Side-chain substitutions in a minibinder against Sulfolobaceae ubiquitin

The target was ubiquitin from Sulfolobaceae.

Target sequence: MIKIVLKGPLVSQIGKREIEINATSIFEALSSIDNGKSILIDRNNKIRAGYIILVNGKDWRMLESNYLQPNDIIEIIPVNHGG

Starting minibinder sequence: DDEEIDELIKYGFYAFLVYLSEKEGKEEVIKIFKNADNVDDLVNMYEKPYKDYFKRVFGLSVKKKRFKKQFRKAVKKFRKYLRKNGDDDFFFLQ

Co-folded model of the target and the binder:
Amino acid sequence: MIKIVLKGPLVSQIGKREIEINATSIFEALSSIDNGKSILIDRNNKIRAGYIILVNGKDWRMLESNYLQPNDIIEIIPVNHGG
Amino acid sequence: DDEEIDELIKYGFYAFLVYLSEKEGKEEVIKIFKNADNVDDLVNMYEKPYKDYFKRVFGLSVKKKRFKKQFRKAVKKFRKYLRKNGDDDFFFLQ
């Protein structure tokens, strides 16, 4: 079980501040909370620009693998809403 | 590349604000950044904490002068946002 913490307008867009799910990868986790609405993942299964995604306080790209561990905390922070 | 790092310093500032808000309280952070006399006071106060945060979170080391330059731009933009929007939630940052 992992925990996802949503910040800013994502709370209203997703309807929750914190979500606990079973997911083994970042993409699986994001796809699950996106639930087909394409808020976080685009049509090409790529993470949309405009978010900082932290896993246990570190950027998700610093993970040596995309593999999530039990009790991992993912924080999603929207940035740059204006042009 | 260098342009990507510069942008990450500016975008990463929003993550730093969330981090700082969790430690100090969102309203206190807004008050500090909104009410400071000038941008340079804020930059001097938070440059080291943010540089340490940036290295820890993104795994990157950036020379002091370059980091400070981009950080200053981010602080200036955030202060403009706060003056325009008042008490709005800052991680809703436009």
């Amino acid at each position: 079980m992992i925990k996802i913490v949503l910040k800013g307008p994502l709370v209203s867009q997703i309807g929750k501040r914190e979500i606990e799910i079973n997911a083994t990868s970042i993409f699986e986790a994001l796809s699950s909370i996106d639930n087909g609405k394409s808020i976080l993942i685009d049509r090409n299964n790529k993470i949309r620009a405009g978010y900082i995604i932290l896993v246990n306080g570190k950027d998700w790209r610093m993970l040596e693998s995309n593999y999530l561990q039990p009790n991992d905390i993912i924080e999603i922070i929207p940035v740059n809403h204006g042009g | 590349d260098d342009e990507e790092i510069d942008e990450l310093i500016k975008y990463g500032f929003y993550a730093f604000l969330v981090y700082l808000s969790e430690k100090e309280g969102k309203e206190e952070v807004i008050k500090i950044f909104k009410n400071a006399d000038n941008v340079d006071d804020l930059v001097n106060m938070y440059e080291k904490p943010y540089k340490d945060y940036f290295k820890r979170v993104f795994g990157l080391s950036v020379k002091k002068k370059r980091f400070k330059k981009q950080f200053r731009k981010a602080v200036k933009k955030f202060r403009k946002y706060l003056r325009k929007n008042g008490d709005d939630d800052f991680f809703f940052l436009q």

All structures and changes in binding described here were predicted by computation, and none was measured.

The first trial introduced Tyr11Met and Phe58Glu into the binder and scored far below the starting design, which remained the reference, the best design so far. Tyr11, in the binder's first helix, had rested against target Val79, while Phe58, in the third helix, had packed against target Ile52 and Asp59. The variant could not be placed on the target with confidence. Glutamate would bring a negative charge beside a hydrocarbon side chain and another carboxylate, a plausible source of trouble, although the methionine may also have contributed.

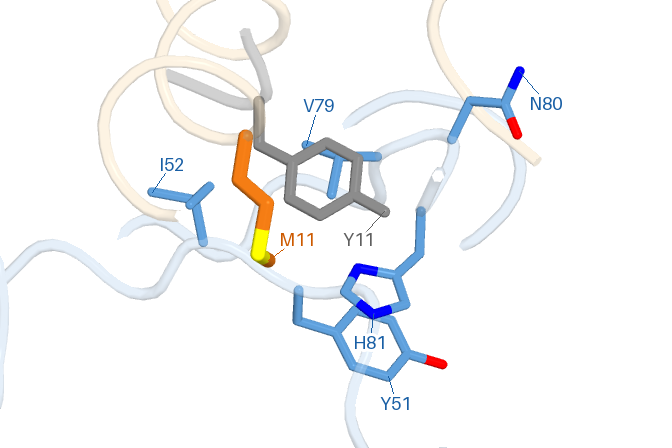
Binder Tyr11Met near target Ile52, Val79 and His81, with the old side chain in gray, the new one in orange and target residues in blue. In every panel, a dashed line is a polar contact in that particular model; the text goes by what most predictions agree on, which may be fewer bonds.

Ala15Ile and Glu22Leu, both in the first helix, together scored far below the reference. Binder Ala15 had fitted against target Ile52, and Glu22 had formed a salt bridge with target Lys7 while lying close to the like-charged Glu75. No reliable binding geometry emerged. Isoleucine may have been too bulky for a space occupied by a methyl group, and leucine offered no polar partner to either charged residue.

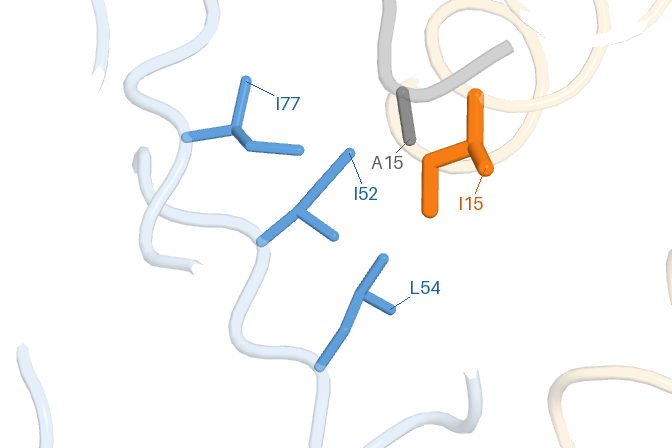
Binder Ala15Ile with target Ile52, Leu54 and Ile77.

The next trial combined Val18Thr, Tyr53Phe and Phe91Ile, and it scored far below the reference. Binder Val18, in the first helix, had packed against target Lys7 and Ile77, but threonine retained only Lys7. Tyr53, in the third helix, had grazed target Leu54, whereas phenylalanine made no lasting contact. In the binder's terminal loop, residue 91 moved from target Gly8 to Pro9. Threonine resembles valine in shape but has a hydroxyl in place of a methyl, so a poorer match to the nonpolar Ile77 may explain part of the decline.

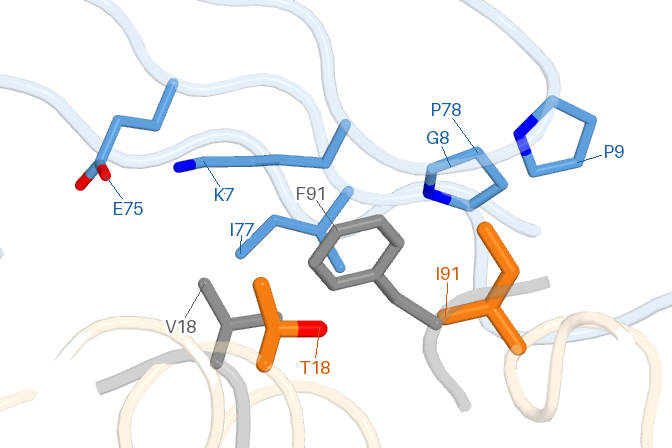
Binder Phe91Ile and Val18Thr with target Lys7, Gly8, Pro9 and Ile77.

With Phe58Asn and Leu93Tyr, the binder scored far below the reference. Leu93, in the terminal loop, had only brushed target Asn80 and His81, whereas Phe58 had been seated against Ile52 and Asp59. The modelled complex was too uncertain to show new contacts. Asparagine is uncharged but small and polar, suggesting that the site needed the ring's broad nonpolar surface and that avoiding a negative charge was not enough.

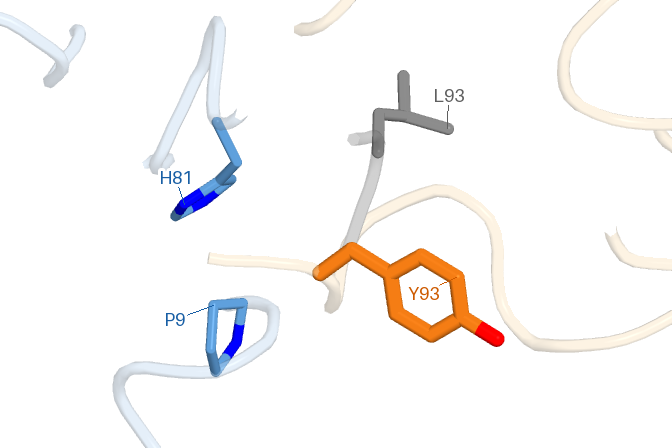
Binder Leu93Tyr near target Pro9 and His81, with the variant overlaid on the reference pose.

A variant carrying Glu22Gln and Phe58Leu scored far below the reference. Glutamine removed the binder charge that had paired with target Lys7, and leucine replaced the flat ring against target Ile52 with a shorter, branched group. The position of the binder was left unresolved. If residue 58 was responsible, hydrophobicity alone could not stand in for the size and shape of phenylalanine.

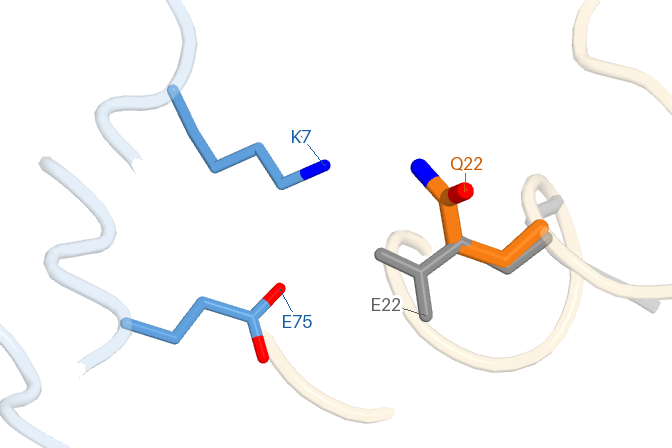
Binder Glu22Gln beside target Lys7 and Glu75, with the variant superimposed on the reference pose.

Glu22Tyr with Arg56Glu scored about level with the reference and was not retained. Binder Tyr22 gave up the salt bridge but hydrogen-bonded to target Lys7 and Glu75 and packed against the latter. In the third helix, Arg56 had only skimmed target Gly57, Lys58 and Met62, whereas Glu56 formed a salt bridge and a backbone hydrogen bond with Lys58. The binder also shifted, separating its Val18 from target Lys7 and its Phe92 from target Pro9. The polar gains may have been offset by the lost packing.

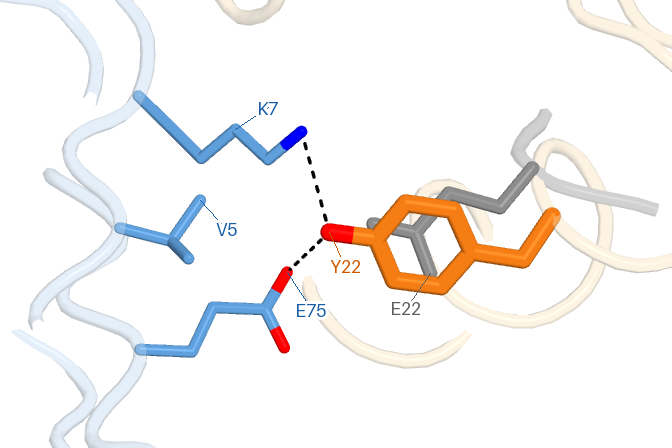
Binder Glu22Tyr with target Val5, Lys7 and Glu75.

The combination of Glu22His, Tyr53Phe and Val57His scored far below the reference. Binder Val57 had packed against target Lys58, and its backbone had hydrogen-bonded to that of Asp59. No dependable arrangement was found for the variant. A histidine ring might have crowded this close approach of the two backbones, but the loss of the Glu22 salt bridge and the Tyr53 hydroxyl could not be excluded as causes.

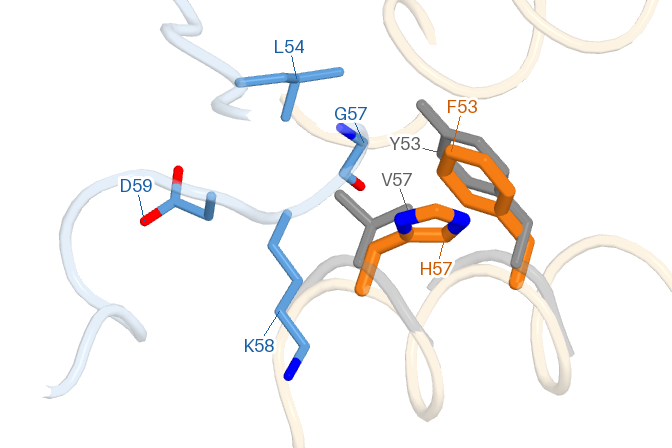
Binder Val57His and Tyr53Phe with target Leu54, Gly57, Lys58 and Asp59.

Tyr11His and Phe90Tyr scored above the reference, and this variant took its place. Binder His11 packed against target Val79 as tyrosine had, while residue 90, in the terminal loop, had no persistent target contact in either form. Elsewhere, binder Phe91 took over from Phe92 against target Pro9, and Ala15 eased away from target Ile52. The smaller ring may have suited the surface around Val79, or Tyr90 may have influenced the loop, but the contacts did not settle which mattered.

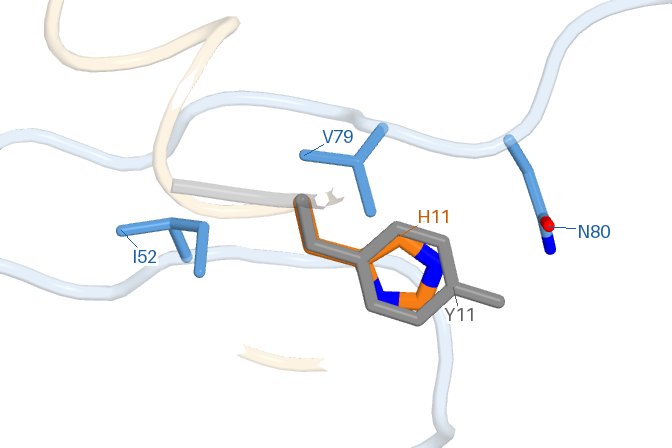
Binder Tyr11His with target Ile52, Val79 and Asn80.

Made on this new reference, Ala15Pro, Glu22Ala and Phe58Tyr scored far below it. Binder Pro15 packed against target Ile52 and Ile77, which alanine had only lightly touched, but Ala22 lost the link to target Lys7, and Tyr58 kept Asp59 while losing Ile52. The binder moved, and its Val18 parted from both Lys7 and Ile77. Proline lacks the backbone hydrogen needed for regular helical bonding and may have distorted the first helix, so its added contacts could have come at the expense of its neighbors.

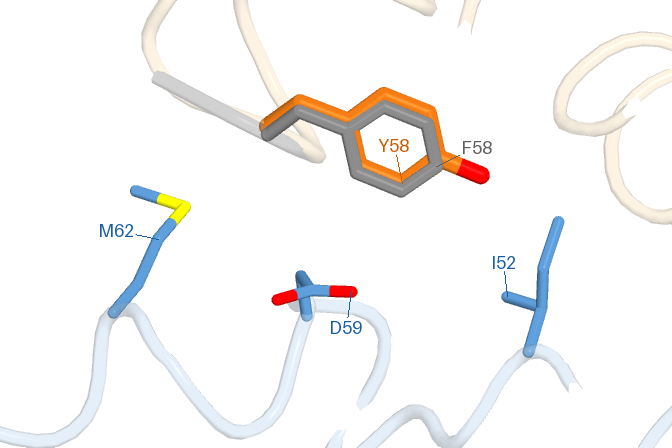
Binder Phe58Tyr with target Ile52, Asp59 and Met62.

Asp88Asn and Phe91Tyr, both in the terminal loop, scored neither clearly above nor below the reference and were set aside. Binder residue 88 stayed clear of the target, and Tyr91 lay against target Gly8 and Pro9 just as phenylalanine had. Binder Val18 lost its contact with target Lys7 without evident net cost. The preserved ring packing suggested that position 91 had room for a hydroxyl but little use for one.

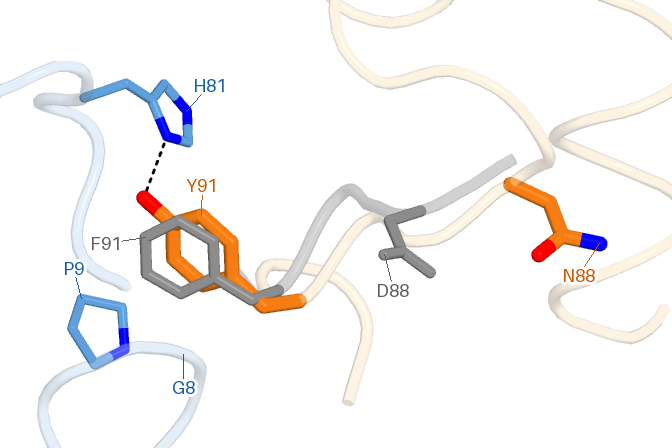
Binder Phe91Tyr and Asp88Asn with target Gly8, Pro9 and His81.

Together, Val18Ile, Glu22Asp and Lys77Phe scored on a par with the reference, which was kept. Binder Ile18 maintained the packing against target Lys7 and Ile77, consistent with a site that accepted branched nonpolar side chains. The shorter Asp22 lost both the salt bridge to Lys7 and the unfavorable proximity to target Glu75. In the binder's fourth helix, Phe77 reached target His81, where lysine had made no regular contact. These changes may have been individually minor or may have cancelled.

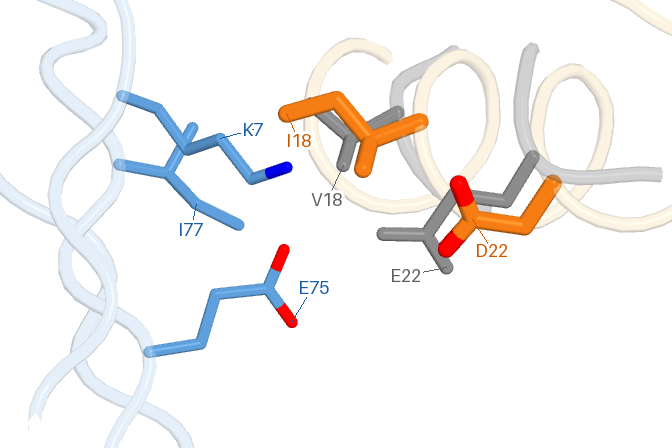
Binder Val18Ile and Glu22Asp with target Lys7, Glu75 and Ile77.

A trial of Ala15Arg, Arg56Gly and Gln94Leu scored far below the reference. Binder Ala15 had faced target Ile52, Leu54 and Ile77, Arg56 had made a backbone hydrogen bond with target Lys58, and the terminal Gln94 had loosely touched target Lys7, Gly8 and Arg17. The variant yielded no trustworthy model of the complex. A long, charged arginine would be poorly accommodated among those aliphatic side chains, and glycine could also have destabilized the third helix.

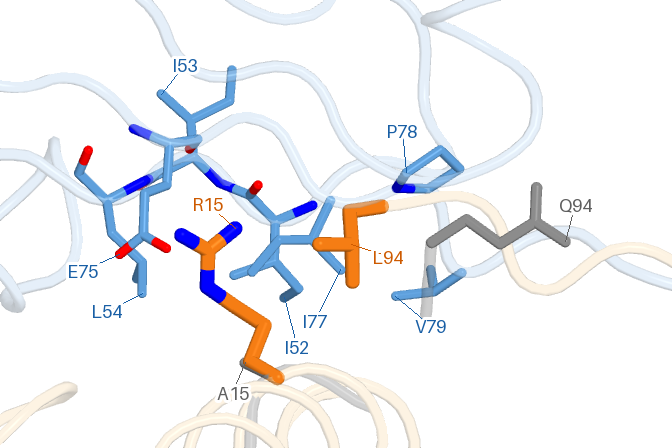
Binder Ala15Arg and Gln94Leu near target Ile52, Leu54 and Ile77, with the variant laid over the reference pose.

The binder bearing Leu8Met, Tyr14Arg and Val57Thr scored below the reference. In the first helix, residue 8 exchanged a glancing contact with target Ile52 for one with Arg61, and Arg14 packed against target Val79 as tyrosine had. Thr57 kept the backbone hydrogen bond to target Asp59 but packed against Leu54 instead of Gly57 and Lys58. Binder Ala15 regained target Ile52. Placing charged or polar groups against Val79 and Leu54 may have been costly even though contact was maintained.

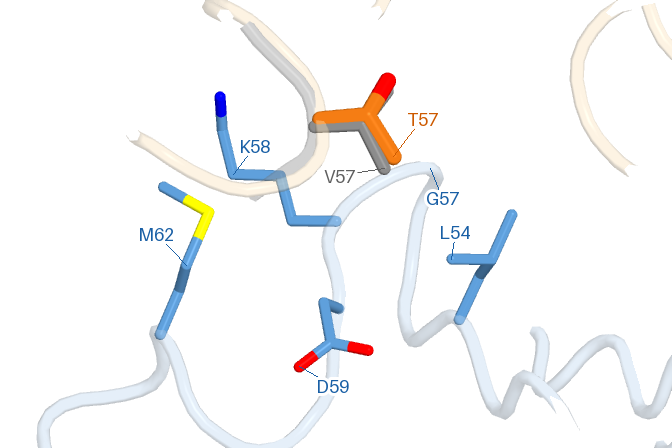
Binder Val57Thr with target Leu54, Gly57, Lys58 and Asp59.

Leu8Glu, Tyr14Trp and Glu22Gln scored below the reference. Binder Glu8 formed a salt bridge with target Arg61, Trp14 extended from target Val79 to Asn80, and Ala15 packed against target Ile52. Gln22 traded the salt bridge to target Lys7 for a hydrogen bond to Glu75. The contacts looked richer and did not explain the result, although exposed salt bridges often contribute little and a bulky indole can be awkward to seat.

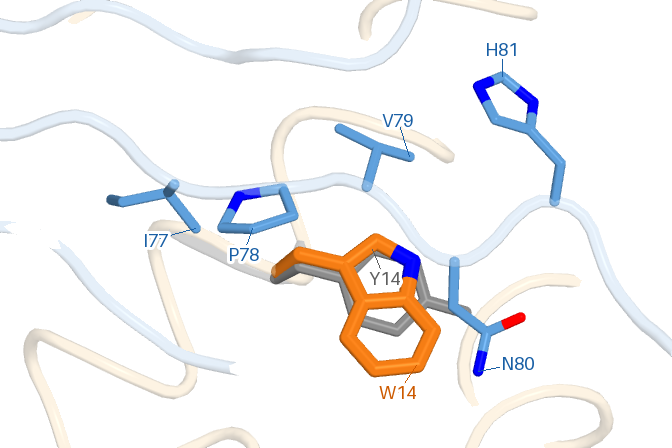
Binder Tyr14Trp with target Ile77, Val79, Asn80 and His81.

When Arg56Leu, Phe58Ile and Tyr81His were introduced, the design scored far below the reference. Binder Arg56 had been hydrogen-bonded to target Lys58, and Tyr81, in the fourth helix, had made only marginal contact with target Gly82. The variant had no well-defined placement. Isoleucine, like leucine, may have been unable to reproduce the packing of Phe58 against target Ile52 and Asp59, though the accompanying substitutions prevented a firm attribution.

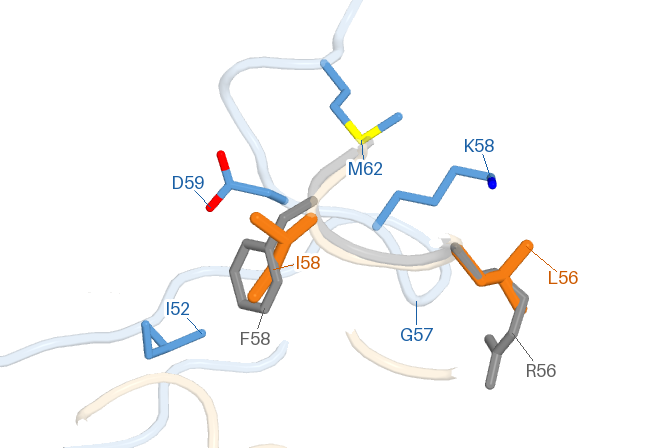
Binder Phe58Ile and Arg56Leu near target Ile52, Lys58 and Asp59, with the variant overlaid on the reference pose.

Tyr14Val, Lys26Glu and Gln94Asn scored above the reference, and all were carried forward. Binder Val14 preserved the packing against target Val79 with a much smaller side chain. Asn94 made a backbone hydrogen bond with target Arg17, where glutamine had been only loosely associated. Residue 26, in the second helix, stayed off the target before and after. Given the results with arginine and tryptophan, a compact nonpolar residue seemed to suit position 14, but the new hydrogen bond or an indirect effect of Glu26 could equally have helped.

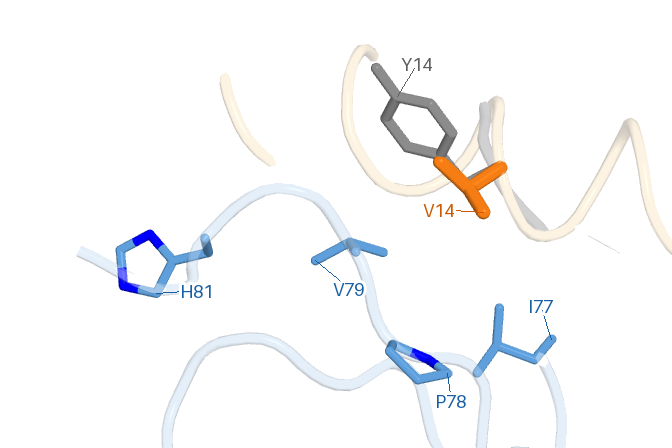
Binder Tyr14Val with target Ile77, Pro78, Val79 and His81.

Against the updated reference, Glu22Asp and Lys77Glu scored about the same and were not adopted. Binder Glu22 now lay near target Glu75 without bridging to Lys7. Aspartate restored that salt bridge but remained close to Glu75, and binder residue 77 lost a faint contact with target Asn80. Attraction to one target residue and repulsion from its neighbor may have left little to gain from a carboxylate here.

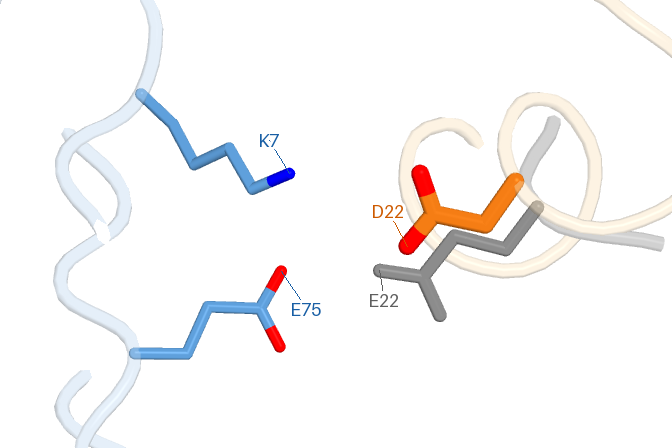
Binder Glu22Asp with target Lys7 and Glu75.

The best design overall therefore carried Tyr11His, Tyr14Val, Lys26Glu, Phe90Tyr and Gln94Asn. It scored far above the starting design in predicted binding, and its interface was modelled with confidence.

Final minibinder sequence: DDEEIDELIKHGFVAFLVYLSEKEGEEEVIKIFKNADNVDDLVNMYEKPYKDYFKRVFGLSVKKKRFKKQFRKAVKKFRKYLRKNGDDDYFFLN

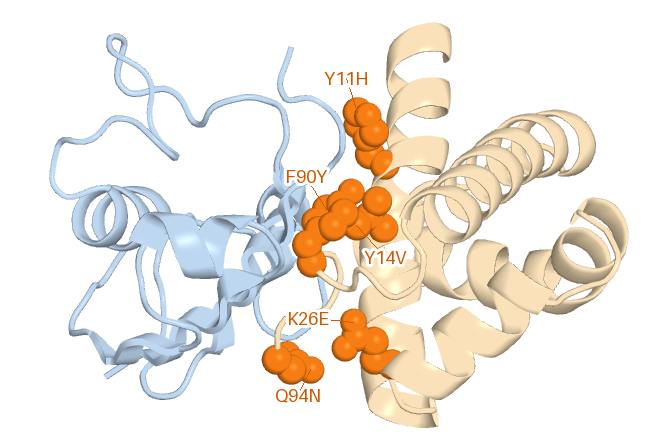
The final complex, with the target in pale blue, the binder in pale orange and the side chains that differ from the start as orange spheres.

For this target, the predictions favored a closely fitted, largely nonpolar surface formed by the binder's first and third helices. They favored histidine at binder position 11 against target Val79 and His81, compact valine at 14 against Val79, alanine at 15 against Ile52, and valine or isoleucine at 18 against Lys7 and Ile77. On the third helix, they favored Val57 against target Lys58, with its backbone bonded to Asp59, and Phe58 against Ile52 and Asp59. At the edges, binder Asn94 supplied a hydrogen bond to target Arg17, while position 22 tolerated glutamate, aspartate or tyrosine between target Lys7 and Glu75.

The predictions argued against replacing Phe58 or Ala15, since every variant that did so scored far below its reference. They also disfavored threonine at 18, threonine or histidine at 57, and arginine or tryptophan at 14. Because substitutions were always tested in combination, these preferences remained inferences, but the modelled designs generally did better by preserving the central fit than by adding salt bridges around it.